Designing a minibinder against PhoU

Let's begin with an arginine, a long, positively charged side chain standing beside a patch of phenylalanine, valine and leucine. It belongs to our target, the phosphate-specific transport system accessory protein PhoU, from the Terrabacteria group. Every structure and binding change here is computed, not measured.

Our target sequence: MMREGFRKELKDLKASVIAIGHDIVDVTRDAVRALVEGDVELAQRVIDGDSDIDARCLGIEERSLEIIATQFPVARDLRLLHSLAYIAMHFERMADLAVNIAKAARRTAGRQGPQTLYDLIQAQGNLVQRVLQAMLEALEKNDLEMSRKLQDLDEPIDHLFKQFFRELARLQDEEDIEWGSSMVLASRYLERIADHAVDIGERITYMVTGHFASCEDDEA

Our starting binder, 90 residues long: EDILDLLEEAFKEFKKADDLKEVLKIFKTFLKDLAEELDDDDDDDDKGKEKKSEVSESLEFLEDAKGDDDEDDILKIVQIMMKIIFALNQ

Backbone model:
């Protein structure tokens, strides 16, 4: 009975992490849209929103430590609290990467590059959105099958990268060097956002089972 | 030919690098491999000298990089790689 307040705090903390995760989906989509459409005002909103996400992620980490220190959780509950703090740390880094995409959007807003490169960035962004949505579903439902699928979503990226590099190699003007460099960085930031989501998927497996995916769970 | 393959591999590794330190390592490896390919051509004409000068200038930049201002230094490294692509197309 007295543990009812503790269970509510765990549920509320997880809901807060999931809410931040939805914001990560939104800012990543907005950053890519700002880049592809040259929308400086949208890019600036992504940049300006970062301090709110940072503060909420720090709040998760502090609240997790507070609960651990006052409630002395063990086993599954300790794994949950530690994992939520870990996930919040990754969300903060993913938000920073989305801000960097938005900064690339500001750098390139006055120029027209090949439409094919914008199409490839959008395609990569769509794949990243699918990874992020799958990661959130796995987190909300403790879905280990969905967590495993995150790595499989990367398969088309090698094909996209070959096309991306081929189009970069066709650039001939020195003014295109700065524009092309910004597109390379944006693609890198998207790749890293997806990598963080995959790492979160591995943490969800640990959170649920007490073990990482490549090992048997001796604690359950 | 082989130079474009080196560039493609460097960009692929660059996209996965975690920090500036890894980016610098990838770029240094690429420049060393590029220098070897340029020496194997043994081309003394003006185009060969221009390509070797670009590599030498790039290596000098790497020795000065501290790894403190990650995004600015990473942007400069990518710009150098794009300049090398531009030089190869000439």
């Amino acid at each position: 009975m007295m543990r009812e307040g503790f269970r509510k705090e765990l549920k509320d903390l997880k809901a807060s992490v999931i809410a931040i995760g939805h914001d990560i989906v939104d800012v990543t989509r907005d950053a890519v849209r700002a880049l592809v459409e040259g929308d400086v005002e949208l890019a600036q909103r992504v940049i300006d929103g970062d301090s709110d996400i940072d503060a909420r992620c720090l709040g998760i980490e502090e609240r997790s430590l507070e609960i651990i220190a006052t409630q002395f959780p063990v086993a599954r509950d300790l794994r949950l609290l530690h994992s939520l703090a870990y996930i919040a740390m990754h969300f903060e880094r993913m938000a920073d990467l989305a801000v960097n995409i938005a900064k690339a959007a500001r750098r390139t807003a006055g120029r027209q590059g090949p439409q094919t490169l914008y199409d490839l960035i959008q395609a990569q962004g769509n794949l990243v959105q699918r990874v992020l949505q799958a990661m959130l579903e796995a987190l909300e439902k403790n879905d280990l099958e969905m967590s495993r699928k995150l790595q499989d979503l990367d398969e088309p990226i090698d094909h996209l990268f070959k096309q991306f590099f081929r189009e970069l190699a066709r650039l001939q003007d020195e003014e295109d060097i700065e524009w092309g460099s910004s597109m390379v960085l944006a693609s890198r930031y998207l790749e890293r956002i997806a990598d963080h989501a995959v790492d979160i998927g591995e943490r969800i497996t640990y959170m649920v089972t007490g073990h990482f995916a490549s090992c048997e769970d001796d604690e359950a | 030919e082989d130079i474009l393959d080196l560039l493609e591999e460097a960009f692929k590794e660059f996209k996965k690098a975690d920090d500036l330190k890894e980016v610098l390592k990838i770029f240094k490896t690429f420049l060393k491999d590029l220098a070897e390919e340029l020496d194997d051509d043994d081309d003394d004409d003006d185009k060969g000298k221009e390509k070797k000068s670009e590599v030498s200038e790039s290596l000098e930049f790497l020795e000065d990089a501290k790894g403190d201002d990650d995004e600015d230094d990473i942007l400069k490294i990518v710009q150098i790689m794009m300049k090398i692509i531009f030089a190869l197309n000439q």

That arginine is PhoU's Arg188. The binder's first helix lies against it and against the target's Phe161 and Phe165, while the fourth helix runs from the target's Tyr189 past Leu185 and Ile177 to a loop around Gln172. We compare each mutant with the baseline, meaning the best design so far, and all substitutions are in the binder.

1. The binder with A17L is predicted to underperform the baseline. Ala17, in the loop after helix 1, makes a backbone hydrogen bond to the target's Arg188. With leucine, the binder cannot be placed reliably, so we can only guess that the extra bulk disturbs this loop. We keep alanine.

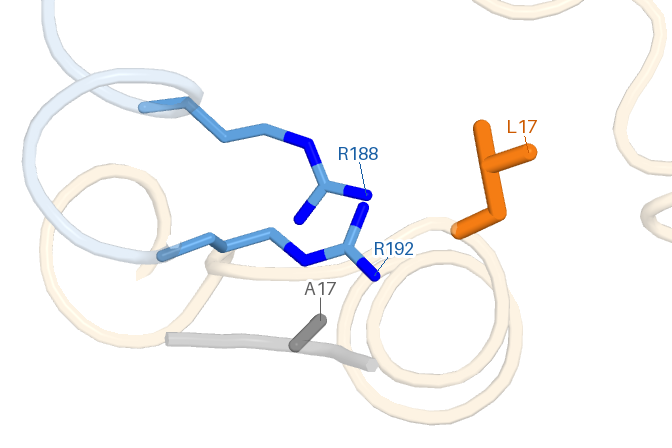
A17L is laid onto the earlier pose, with the old side chain gray, the new one orange, and the target's Arg188 and Arg192 blue. Only one of the repeated predictions is pictured each time, with dashes for its possible hydrogen bonds; some don't hold up in repeat predictions, and the text doesn't count them.

2. If we apply E8K, predicted binding drops sharply. Glu8, on helix 1, rests against the target's Phe165, and the lysine mutant has no dependable docking position. Reversing the charge may upset the local electrostatics, though the original contact doesn't explain so large a loss. Glutamate stays.

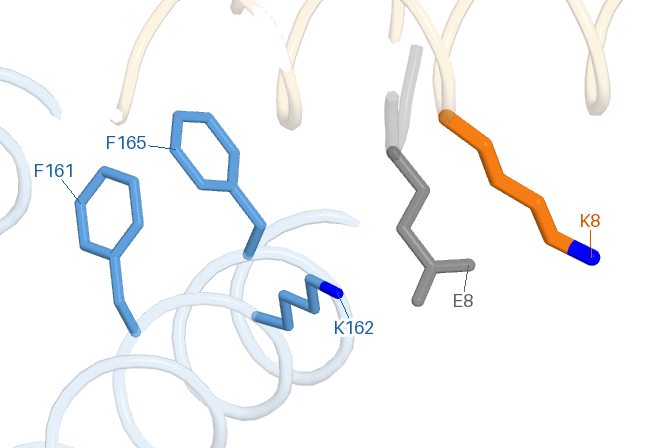
E8K is shown with the target's Phe161, Lys162 and Phe165.

3. The complex bearing F14M is likely far looser than the baseline. Phe14, on helix 1, covers the target's Val184, Leu185 and Arg188, and makes a backbone hydrogen bond to that arginine. Methionine leaves the arrangement uncertain, suggesting that this patch needs the broad, rigid ring, which we retain.

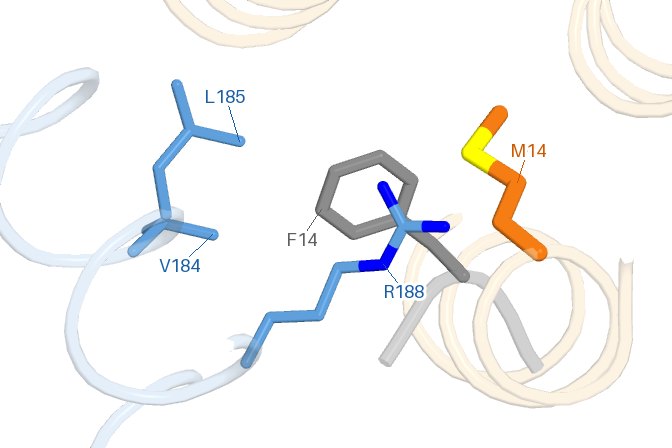
F14M is shown with the target's Val184, Leu185 and Arg188.

4. The binder with K15I is predicted to outbind the baseline. Lys15, on helix 1, touches the target's Phe161, Ser187 and Arg188 and hydrogen-bonds to the serine. Isoleucine gives up that bond, keeps those neighbours and adds the target's Glu191. Branched hydrocarbon seems to be worth more here than a charged tip, and we carry it forward.

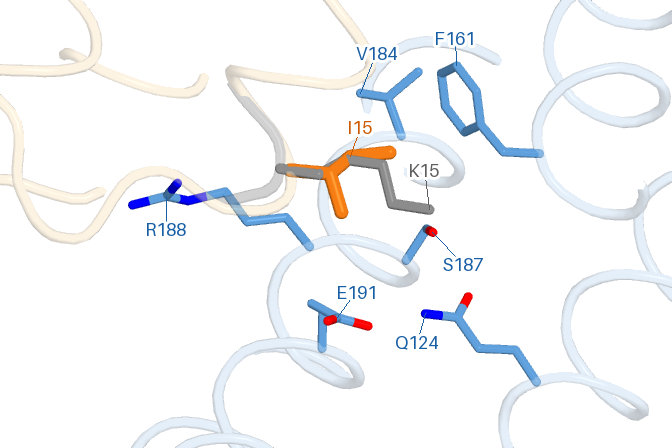
K15I sits among target residues including Phe161, Ser187, Arg188 and Glu191.

5. If we apply E8K+I15A, binding is expected to fall steeply. We are altering the contact with the target's Phe165 and trimming the isoleucine just gained, and no trustworthy complex emerges. Since E8K was already damaging alone, we can't tell what alanine costs. We take neither.

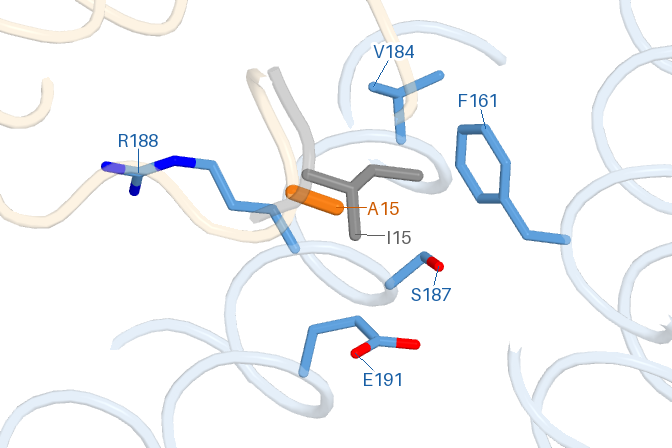
I15A is shown with the target's Phe161, Val184, Ser187, Arg188 and Glu191.

6. With F11H, the modelled complex is much looser than the baseline. Phe11, on helix 1, nestles among the target's Phe161, Phe165 and Val184, whereas the histidine mutant finds no convincing placement. A polar ring presumably suits these oily surroundings poorly, so we set it aside.

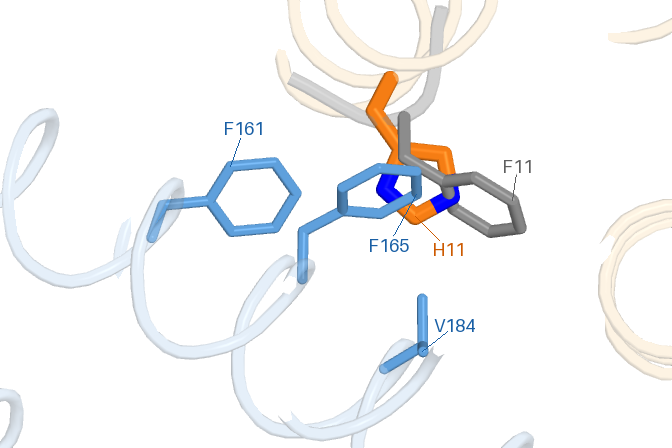
F11H faces the target's Phe161, Phe165 and Val184.

7. The binder with D19T roughly matches the baseline in predicted binding. Asp19, a loop residue, only grazes the target's Arg188, and threonine makes no lasting contact. There appears to be little at stake, and aspartate remains.

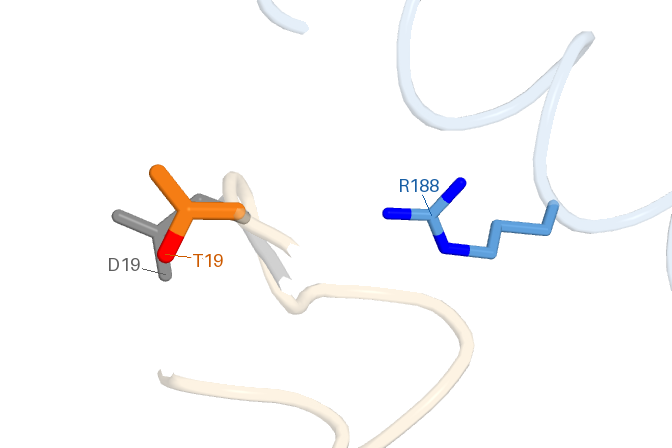
D19T is shown with the target's Arg188.

8. If we apply K12R+L75F, predicted binding goes up. On helix 1, Arg12 leans on the target's Phe161 just as lysine did. On helix 4, Leu75 touches the target's Leu185, while Phe75 also reaches Arg107, Glu178 and Ser181. The ring's wider coverage is a tempting explanation, but neither substitution is tested alone. Both enter the baseline.

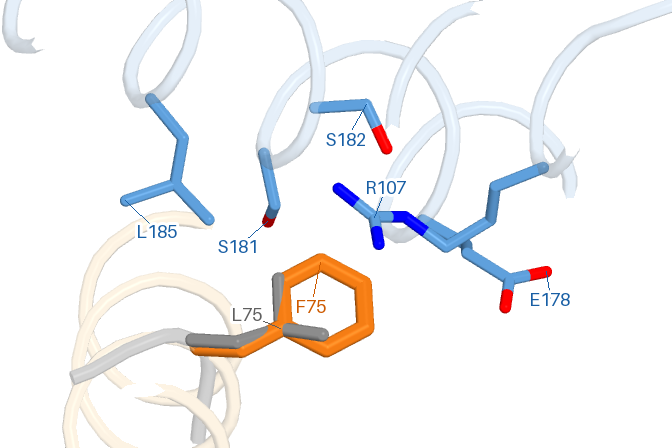
L75F is shown with the target's Arg107, Glu178, Ser181, Ser182 and Leu185.

9. The complex bearing F86W is likely about as tight as the baseline. Either ring, on helix 4, lies against the target's Asp173 and Glu174, and tryptophan adds a hydrogen bond to the backbone of Gln172. Notice that an extra bond need not pay, perhaps because it merely replaces one to water. The baseline stands.

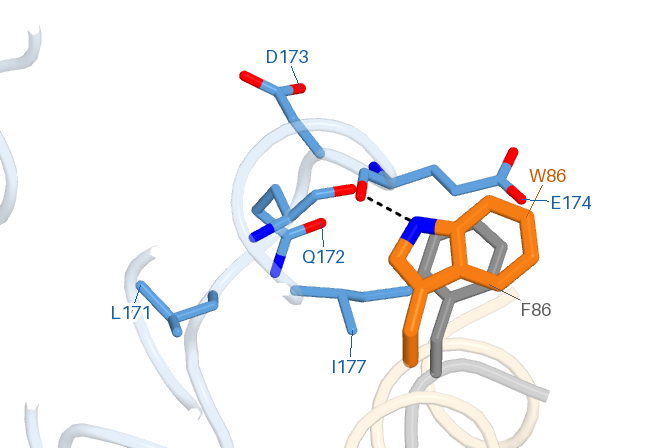
F86W lies beside the target's Leu171 through Glu174 and Ile177.

10. The binder with F11M is predicted to outbind the baseline. In the current design, Phe11 touches the target's Phe161, Phe165, Leu168 and Val184, and methionine touches the same set. Recall the histidine: together, these mutants suggest that hydrophobicity matters here more than a ring, and a flexible chain may settle in better. Elsewhere, the binder's Ile15 gains the target's Val184, Asn89 hydrogen-bonds to the target's Leu171 backbone, and Asp18 approaches the target's like-charged Asp195. We adopt methionine.

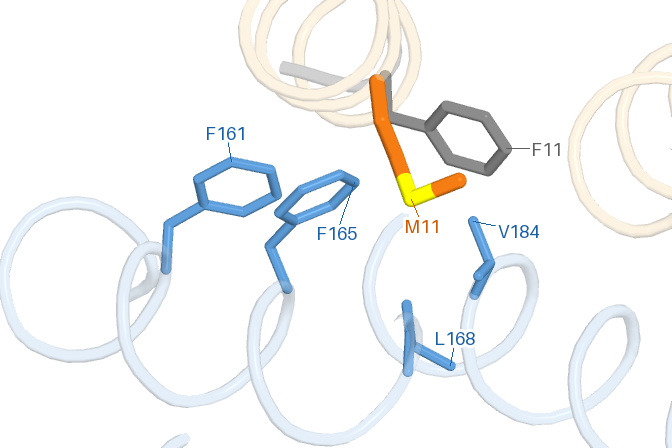
F11M is shown with the target's Phe161, Phe165, Leu168 and Val184.

11. If we apply Q79N, computed binding stays about flat. Gln79, on helix 4, rests on the target's Ile177. The shorter asparagine instead hydrogen-bonds to the target's Ser181, while the binder's Phe86 picks up Ile177. It looks like an even trade, and we stay with glutamine.

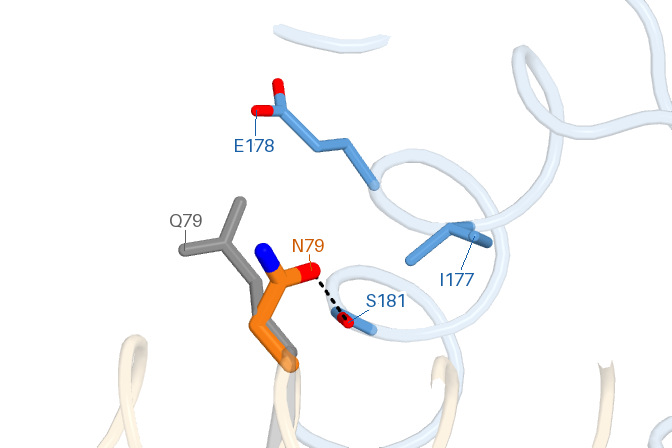
Q79N is shown with the target's Ile177, Glu178 and Ser181.

12. With D18K, the predicted complex is essentially no tighter or looser. In the loop, Asp18 makes a backbone hydrogen bond to the target's Arg192 but sits near its negative Asp195. Lysine removes that repulsion, yet loses the bond and only brushes the target's Arg188 and Arg192. The effects may cancel, and Asp18 stays.

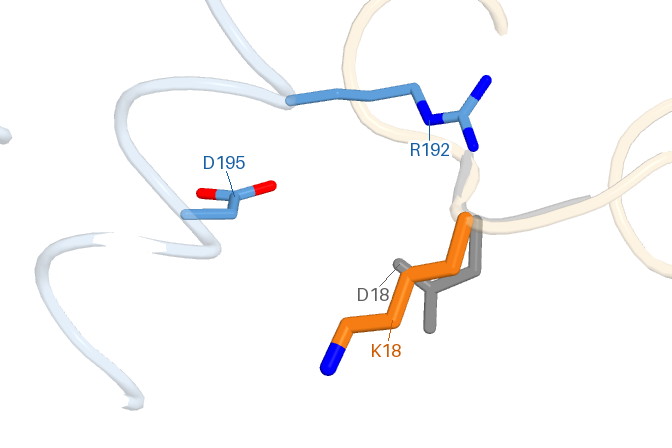
D18K appears with the target's Arg192 and Asp195.

13. The binder with F86V is expected to outbind the baseline. Valine keeps phenylalanine's contacts with the target's Gln172, Asp173 and Glu174, and adds Ile177. The binder's Asn89 now touches Gln172, and its Gln90 hydrogen-bonds to that residue's backbone. A smaller side chain plausibly lets the end of helix 4 draw closer to the target's loop. Valine joins the baseline.

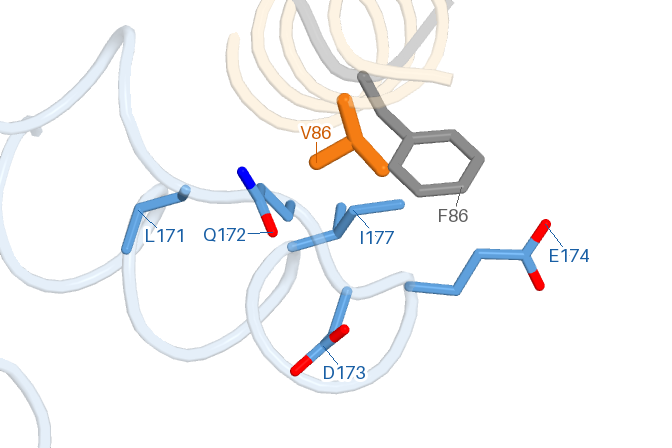
F86V lies beside the target's Leu171 through Glu174 and Ile177.

14. If we apply Q79N to this newer baseline, predicted binding goes down. Asparagine keeps glutamine's contact with the target's Ile177 and adds a hydrogen bond to Ser181, but the binder's Phe75 loses the target's Arg107. That loss may be responsible, since the local contacts don't explain the decline. So a substitution that is neutral in one background can cost us in another, and we keep Gln79.

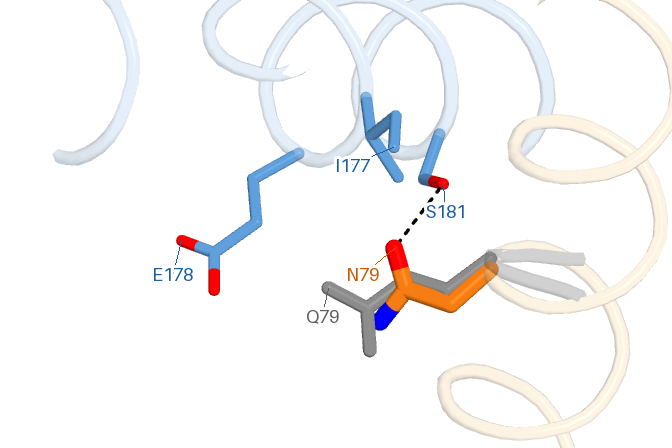
Q79N is drawn with the target's Ile177, Glu178 and Ser181.

15. The complex bearing F27M is likely no different in strength from the baseline. Neither side chain, on helix 2, holds a contact with PhoU. Elsewhere, Met11 regains the target's Leu168, Phe75 regains the target's Glu178, and Asp18 moves off the target's Asp195, with no evident net benefit. We leave Phe27 in place.

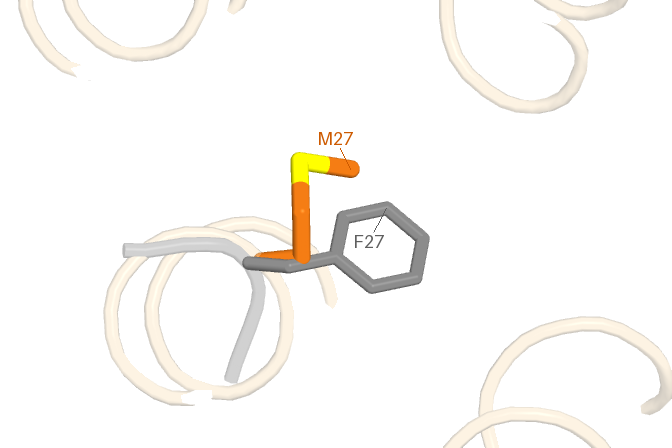
F27M is shown with no target residue near enough to draw.

Our best design is therefore mutant 13, carrying F11M+K12R+K15I+L75F+F86V. Its interface is modelled with confidence, and it is predicted to bind far better than the start.

Its sequence: EDILDLLEEAMREFIKADDLKEVLKIFKTFLKDLAEELDDDDDDDDKGKEKKSEVSESLEFLEDAKGDDDEDDIFKIVQIMMKIIVALNQ

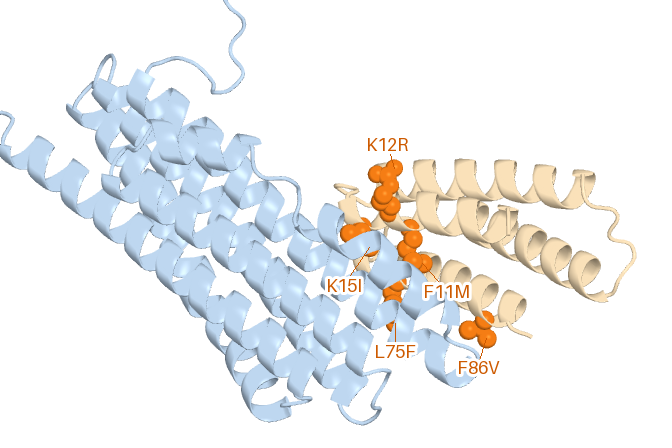
The final complex shows PhoU in pale blue and the binder in pale orange, with side chains changed from the start as orange spheres.

So what does PhoU want from a binder? On helix 1, the predictions favor hydrophobic side chains against the target's Phe161, Phe165, Val184 and Arg188: flexible methionine at 11, a phenylalanine ring at 14 and branched isoleucine at 15, with glutamate retained at 8. On helix 4, they favor compact valine at 86, beside the target's Gln172 loop, and phenylalanine at 75, at least when paired with Arg12. The binder's Val78 and Met82 also sit in the interface, though we never vary them.

The predictions disfavor lysine at 8, histidine at 11, methionine at 14, leucine at 17 and, once Val86 is present, asparagine at 79. Overall, they favor nonpolar side chains shaped to each patch over simply adding a side-chain hydrogen bond.